# Exploring nanobody substitutions against a sulfur relay protein

The target is a TusE/DsrC/DsvC family sulfur relay protein from Alphaproteobacteria.

Target sequence: MTAVALKREEPTLLDDDGLITDFSFWTEELARELAREEGIGDLGETHWAVIRALRNEYERMAAISSMRNVCHQAGIDRRAINDLFGYCLVAWRVAGLPNPGEEAKSYLSGM

Starting nanobody, numbered sequentially rather than by an antibody scheme: DVQLVESGGGLVQPGGSLRLSCAASESIFSSKIMAWYRQGPGEQRELVAVIFRTGATNYADSVKGRFTISRDNAKNMVYLLMSNLRPEDTAVYYCNRATSRPWGQGTQVTVSS

Every structure and binding change here is a computational prediction, not an observation.

## Step 1: V50Y

The binder with V50Y is predicted to outbind the starting design. In CDR2, Val50 lies against the target's Leu13 and Phe25. Tyrosine keeps the Leu13 contact and hydrogen bonds to Thr27 and the Phe25 backbone, probably helped by its longer reach and hydroxyl. The binder's Lys32 also loses an unfavorable encounter with the target's Arg36. This variant becomes the reference, the best design so far, on which further substitutions are made.

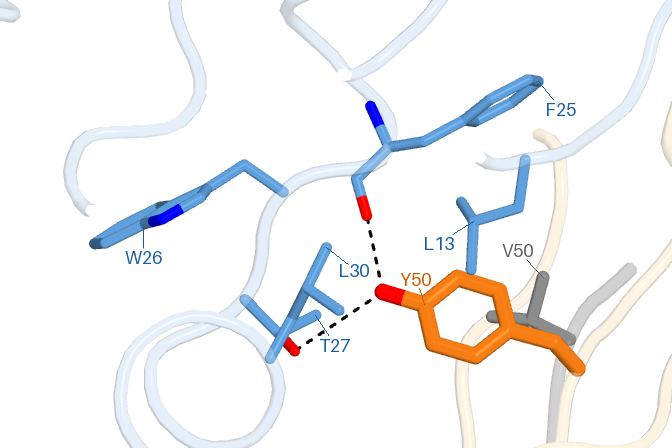
V50Y beside Leu13, Phe25 and Thr27, with the old side chain gray, the new one orange and target residues blue. The close-ups each come from a single predicted structure, whose polar contacts are dashed; the discussion ignores those that don't recur across predictions.

## Step 2: R101L

Carrying R101L, the modelled complex appears about as stable as the reference. Neither arginine nor leucine at this CDR3 position touches the target consistently, which may explain the indifference. Arg101 stays.

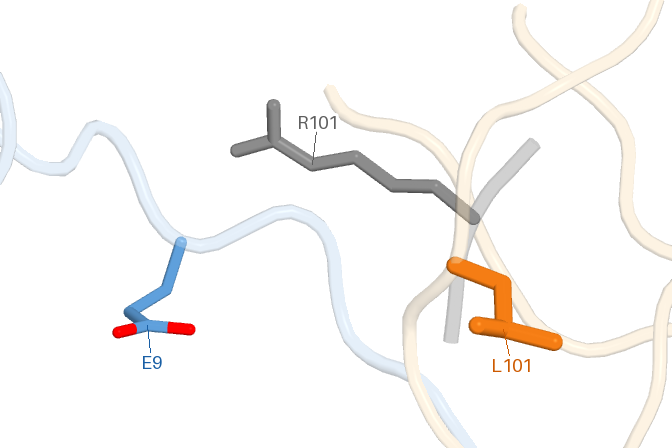
R101L, shown with the target's Glu9.

## Step 3: A98G

The predicted outcome of A98G is a large loss of binding. Ala98 in CDR3 forms backbone-to-backbone hydrogen bonds with the target's Leu13 and Leu14 and nestles against Leu13. The glycine variant cannot be placed reliably. Glycine can make the same bonds, so the missing methyl group or added flexibility is the likelier problem.

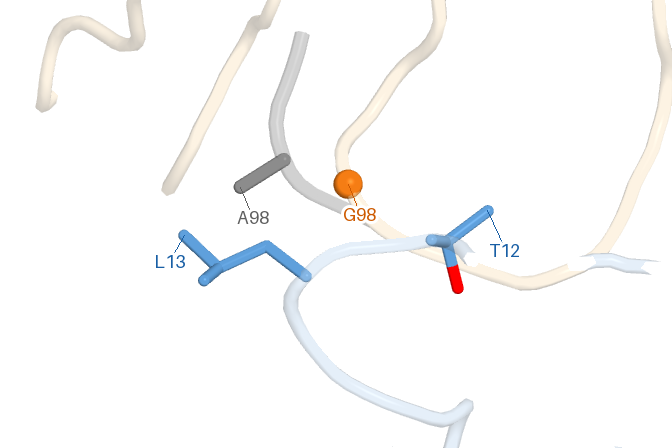
A98G with the target's Thr12 and Leu13.

## Step 4: F52Y

If F52Y is made, binding is likely to be much poorer. Phe52 in CDR2 rests on Glu29 and Leu30 in a target helix, while the tyrosine variant has no dependable binding position. The added hydroxyl may crowd the site or be buried without a partner.

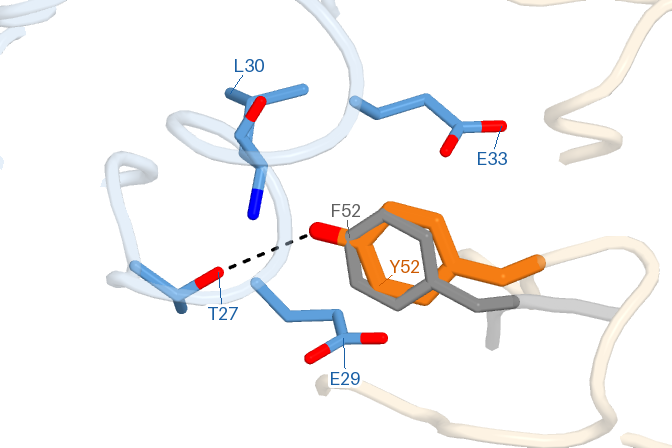
F52Y near the target's Glu29, Leu30 and Glu33.

## Step 5: I33R

Against the reference, I33R likely loses heavily on predicted binding. Ile33 in CDR1 makes a hydrophobic contact with the target's Leu13. With arginine the docking is uncertain, perhaps because a long, charged side chain suits that greasy neighbor poorly.

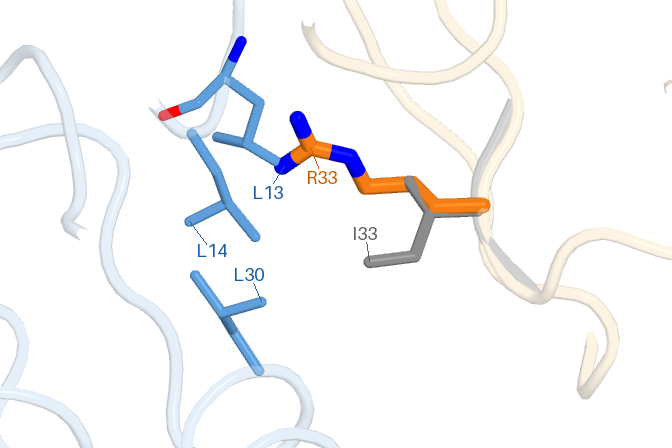
I33R laid onto the earlier design's pose, with the target's Leu13, Leu14 and Leu30.

## Step 6: F52G

The predicted grip of the F52G variant loosens sharply. Glycine removes the ring that covers the target's Glu29 and Leu30, and no convincing complex emerges. This spot seems to need some nonpolar bulk.

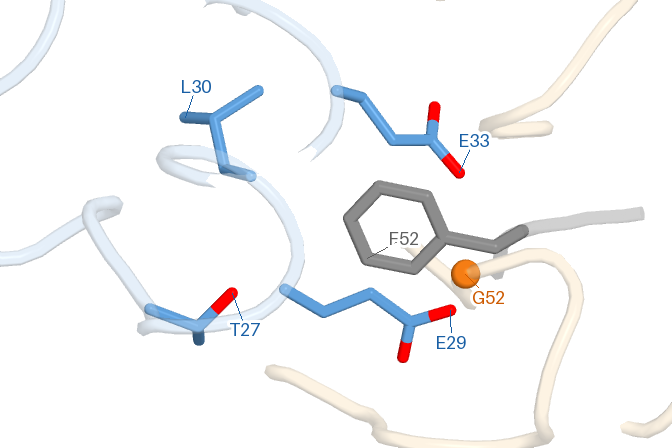
F52G with the target's Glu29, Leu30 and Glu33.

## Step 7: T54V

The binder with T54V is expected to fall far short of the reference. Thr54 in CDR2 only grazes the target's Glu29, yet exchanging its hydroxyl for a methyl leaves the binding arrangement unresolved. So faint a contact does not explain the drop.

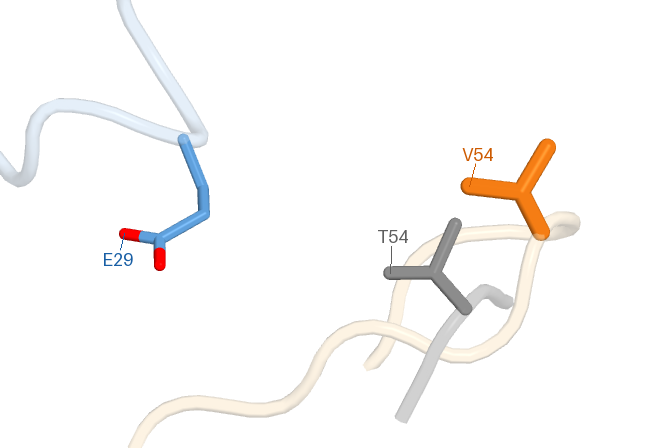
T54V beside the target's Glu29.

## Step 8: Y50E

Carrying Y50E, the modelled complex appears far less stable. The binder's Tyr50 combines contact with Leu13 and hydrogen bonds to Thr27 and the Phe25 backbone. Glutamate yields no trustworthy pose, plausibly because it brings negative charge to a partly hydrophobic patch on an acidic target.

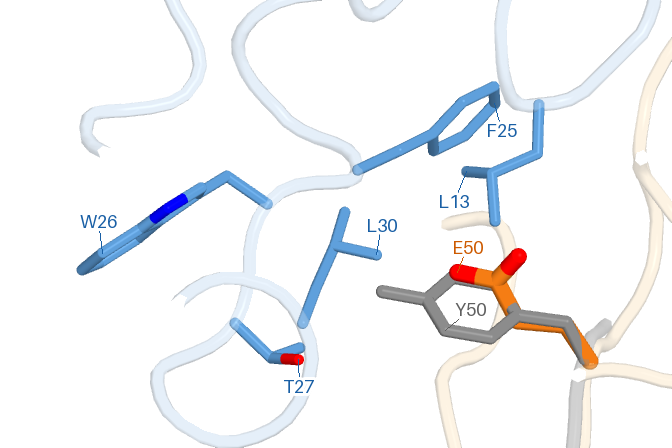
Y50E laid onto the earlier design's pose, with the target's Leu13, Phe25 and Thr27.

## Step 9: Y50A

The computed outcome of Y50A is a steep loss of binding, with no well-defined complex. Alanine lacks tyrosine's hydroxyl and is probably too short to cover the target's Leu13. The original valine does support a pose, suggesting that nonpolar bulk is the basic need and hydrogen bonding a bonus.

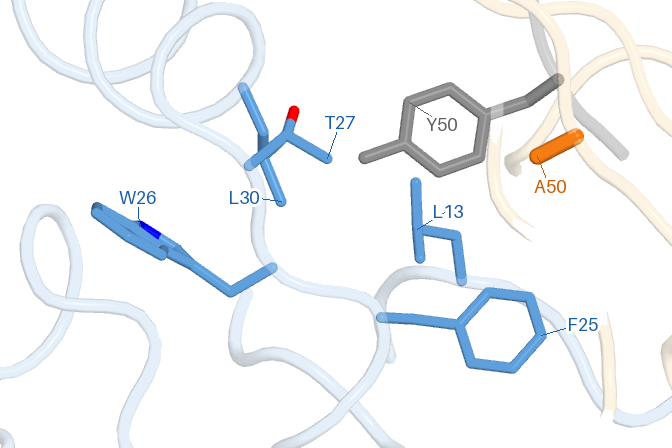
Y50A with the target's Leu13, Phe25 and Thr27.

## Step 10: T54H and A98L

If T54H and A98L are made together, binding is likely to be far weaker. The binder's position on the target becomes unclear. Leucine may be too large where Ala98 meets the backbone of the target's Leu13 and Leu14, but Thr54, near Glu29, is also sensitive to change. Neither substitution can be singled out.

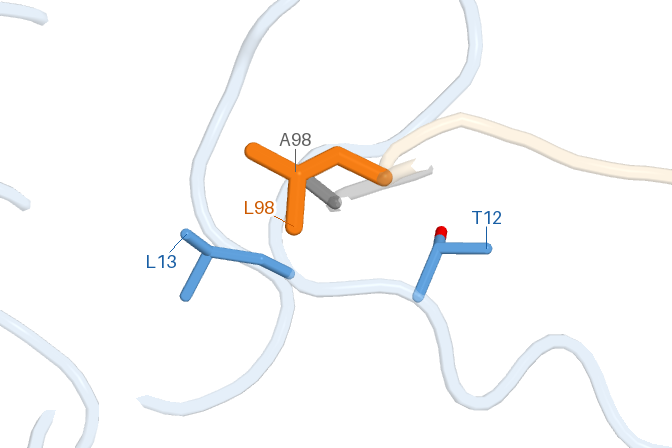
A98L beside the target's Thr12 and Leu13.

## Step 11: F52W and T99S

Against the reference, F52W with T99S likely loses by a wide margin in predicted binding, and no firm pose is found. Tryptophan enlarges the ring facing the target's Glu29 and Leu30, while serine removes a methyl from Thr99, the CDR3 residue touching the target's Leu14. Either crowding or lost contact could be responsible.

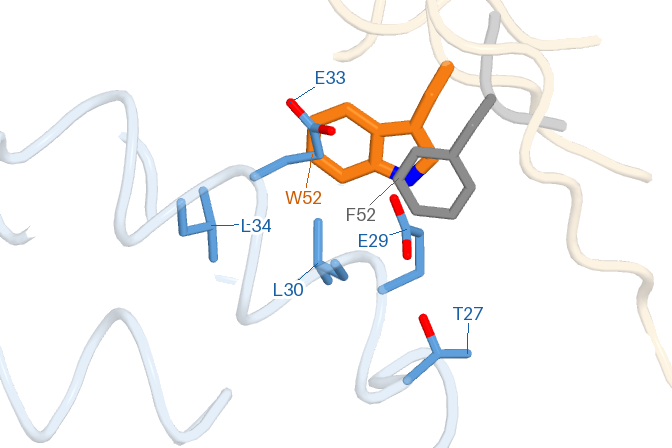
F52W near the target's Glu29, Leu30, Glu33 and Leu34.

## Step 12: F52L

The predicted grip of the F52L variant tightens. Leucine keeps phenylalanine's contacts with the target's Glu29 and Leu30, and the binder's Ile33 switches from Leu13 to Glu33. A compact hydrophobic side chain may let the binder settle more comfortably against the helix. This becomes the reference, with Tyr50 and Leu52.

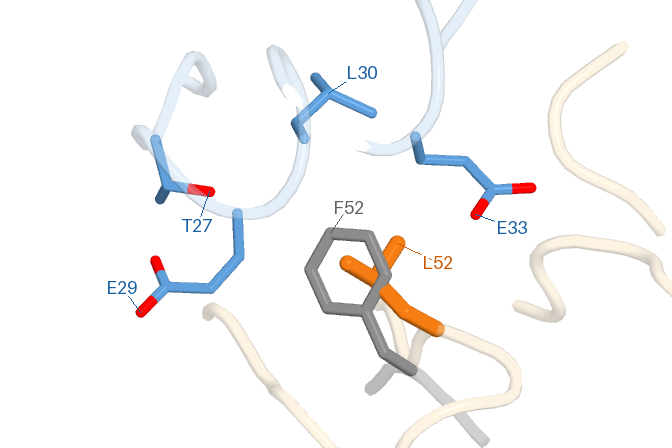
F52L with the target's Glu29, Leu30 and Glu33.

## Step 13: R53T and R101H

The binder with R53T and R101H is predicted to outbind the reference. Arg53 in CDR2 has no lasting target contact, whereas threonine sits against the target's Glu33 and hydrogen bonds to it through both backbone and side chain. His101, like the arginine before it, stays unengaged.

Elsewhere, the framework's Tyr37 and Arg45 gain contact with the target's Pro11, while the binder's Ser100 loses a hydrogen bond to Asp16. The contacts point toward Thr53, but neither substitution is tested alone. Both join the reference.

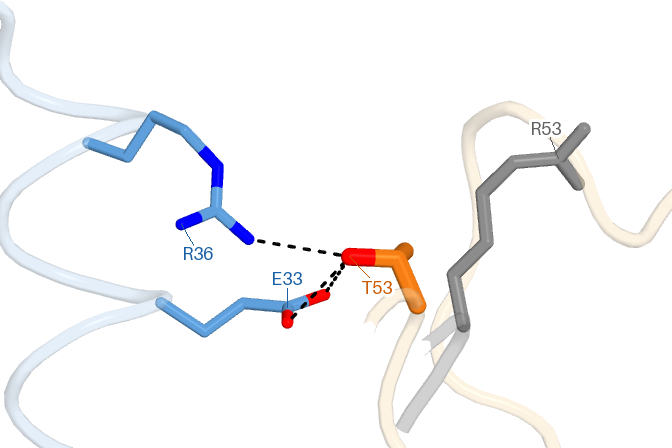
R53T with the target's Glu33 and Arg36.

## Step 14: I33L

Carrying I33L, the modelled complex appears less stable than the reference. The binder's Ile33 now leans on the target's Glu33, and leucine touches Leu13 instead. The two side chains are isomers, so shape probably matters, with isoleucine's branching better suited to the helix. Ile33 stays.

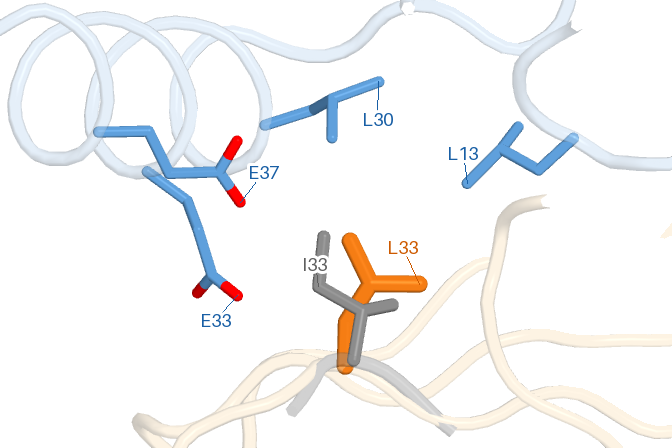
I33L among the target's Leu13, Leu30, Glu33 and Glu37.

## Step 15: I33V and L52Q

The expected outcome of I33V with L52Q is a major loss of binding, with no reliable docking. Valine shortens the side chain touching the target's Glu33, and glutamine puts a polar amide where Leu52 now covers Glu29, Leu30 and Glu33. Both could weaken the helix contact, and their effects cannot be separated.

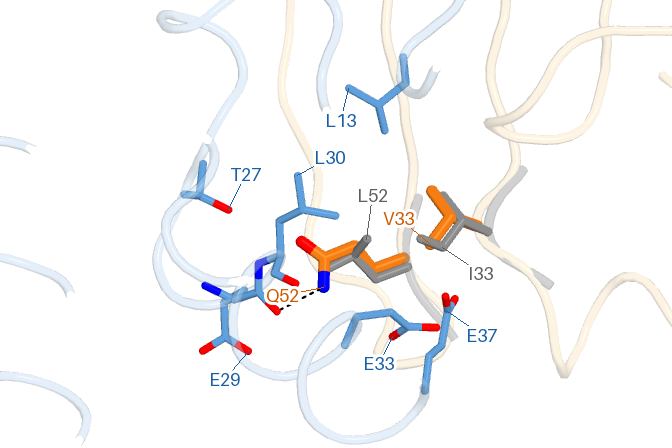
L52Q and I33V with the target's Leu13, Glu29, Leu30 and Glu33.

## Step 16: L52R

If L52R is made, binding is likely to be much worse. The target's Glu29 and Glu33 might seem natural partners for arginine, but this variant finds no settled position. Leucine probably uses their nonpolar stems, together with Leu30, as a hydrophobic surface that a charged group fits badly.

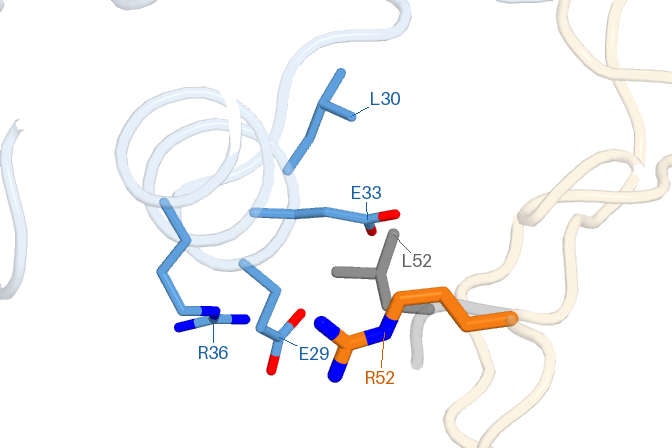
L52R near the target's Glu29, Leu30, Glu33 and Arg36.

## Step 17: L52M and A98G

Against the reference, L52M with A98G likely loses badly on predicted binding. Methionine preserves the contacts with the target's Glu29, Leu30 and Glu33. Gly98 keeps the backbone hydrogen bonds to Leu13 and Leu14 but loses alanine's snug fit against both. The binder's Arg45 also lets go of Pro11, and its Asn58 loses a hydrogen bond to the Phe25 backbone.

A98G is damaging alone in step 3, so it is the likelier cause, though methionine may contribute.

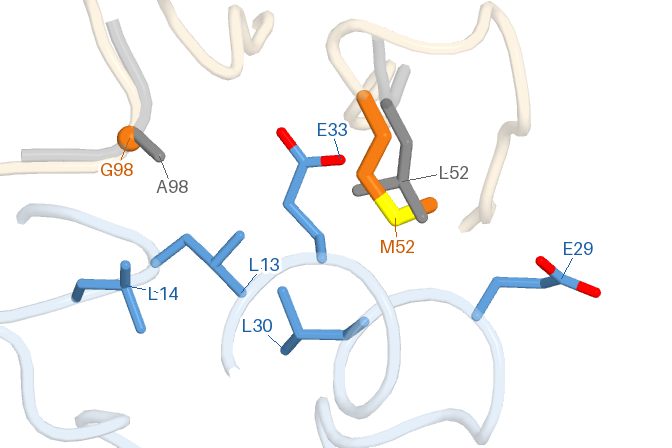
L52M and A98G with the target's Leu13, Leu14, Glu29, Leu30 and Glu33.

## Step 18: T53N and T99I

The predicted grip of the variant with T53N and T99I neither tightens nor loosens appreciably. Asn53 gives up threonine's interactions with the target's Glu33, and the binder's Leu52 loses touch with that residue too. Ile99 keeps threonine's contact with Leu14, while the binder's Tyr50 regains a hydrogen bond to Thr27. Gains may offset losses, or the Glu33 bonds may matter less than they seem. The reference stands.

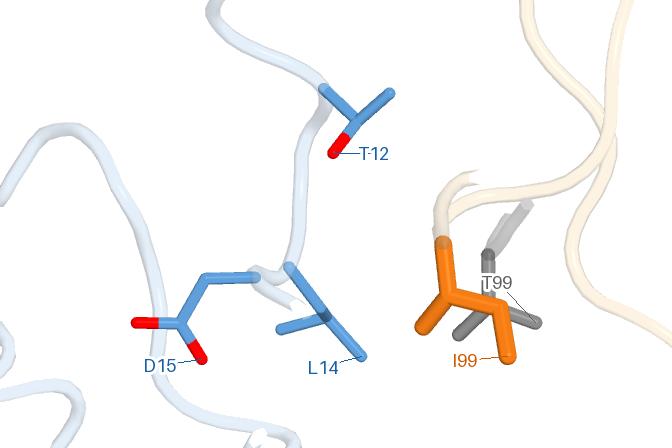
T99I with the target's Thr12, Leu14 and Asp15.

## The final design

The best design comes from step 13 and carries V50Y, F52L, R53T and R101H. It is predicted to bind far better than the starting nanobody, with moderate confidence in the modelled interface.

Final sequence: DVQLVESGGGLVQPGGSLRLSCAASESIFSSKIMAWYRQGPGEQRELVAYILTTGATNYADSVKGRFTISRDNAKNMVYLLMSNLRPEDTAVYYCNRATSHPWGQGTQVTVSS

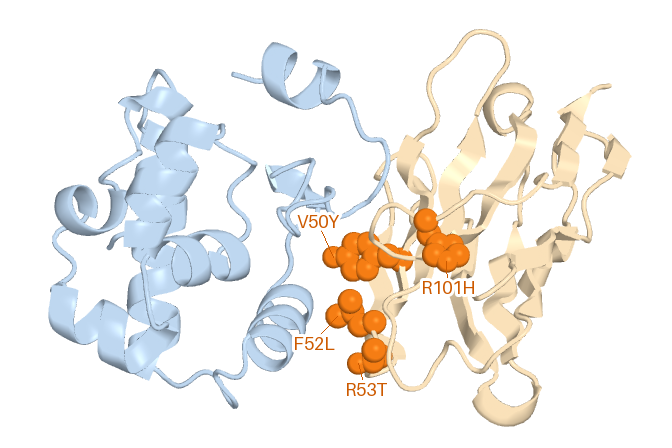
The whole final complex, with the target pale blue, the binder pale orange and side chains that differ from the start as orange spheres.

## What this target wants

Along the target's Pro11 to Leu14 loop, the predictions favor backbone pairing through alanine at binder position 98, with threonine, or possibly isoleucine, at 99 against Leu14. The framework's Tyr37, Arg45 and Trp103 support this edge.

Around the target's Leu13, Phe25 and Thr27, they favor tyrosine at 50, which offers both nonpolar surface and hydrogen bonding, backed by the binder's Leu47, Asn58 and Ala60.

On the helix bearing Glu29, Leu30 and Glu33, they favor a medium-sized hydrophobic residue at 52, leucine above all, and isoleucine at 33. Threonine at 53 can hydrogen bond to Glu33, though its own contribution is uncertain. Thr54 is best kept, while position 101 appears tolerant.

The predictions argue against glycine at 52 or 98, alanine at 50 and rings larger than phenylalanine at 52. They also disfavor glutamate at 50 and arginine at 33 or 52: even beside acidic residues, this surface seems to reward close nonpolar fit over added charge.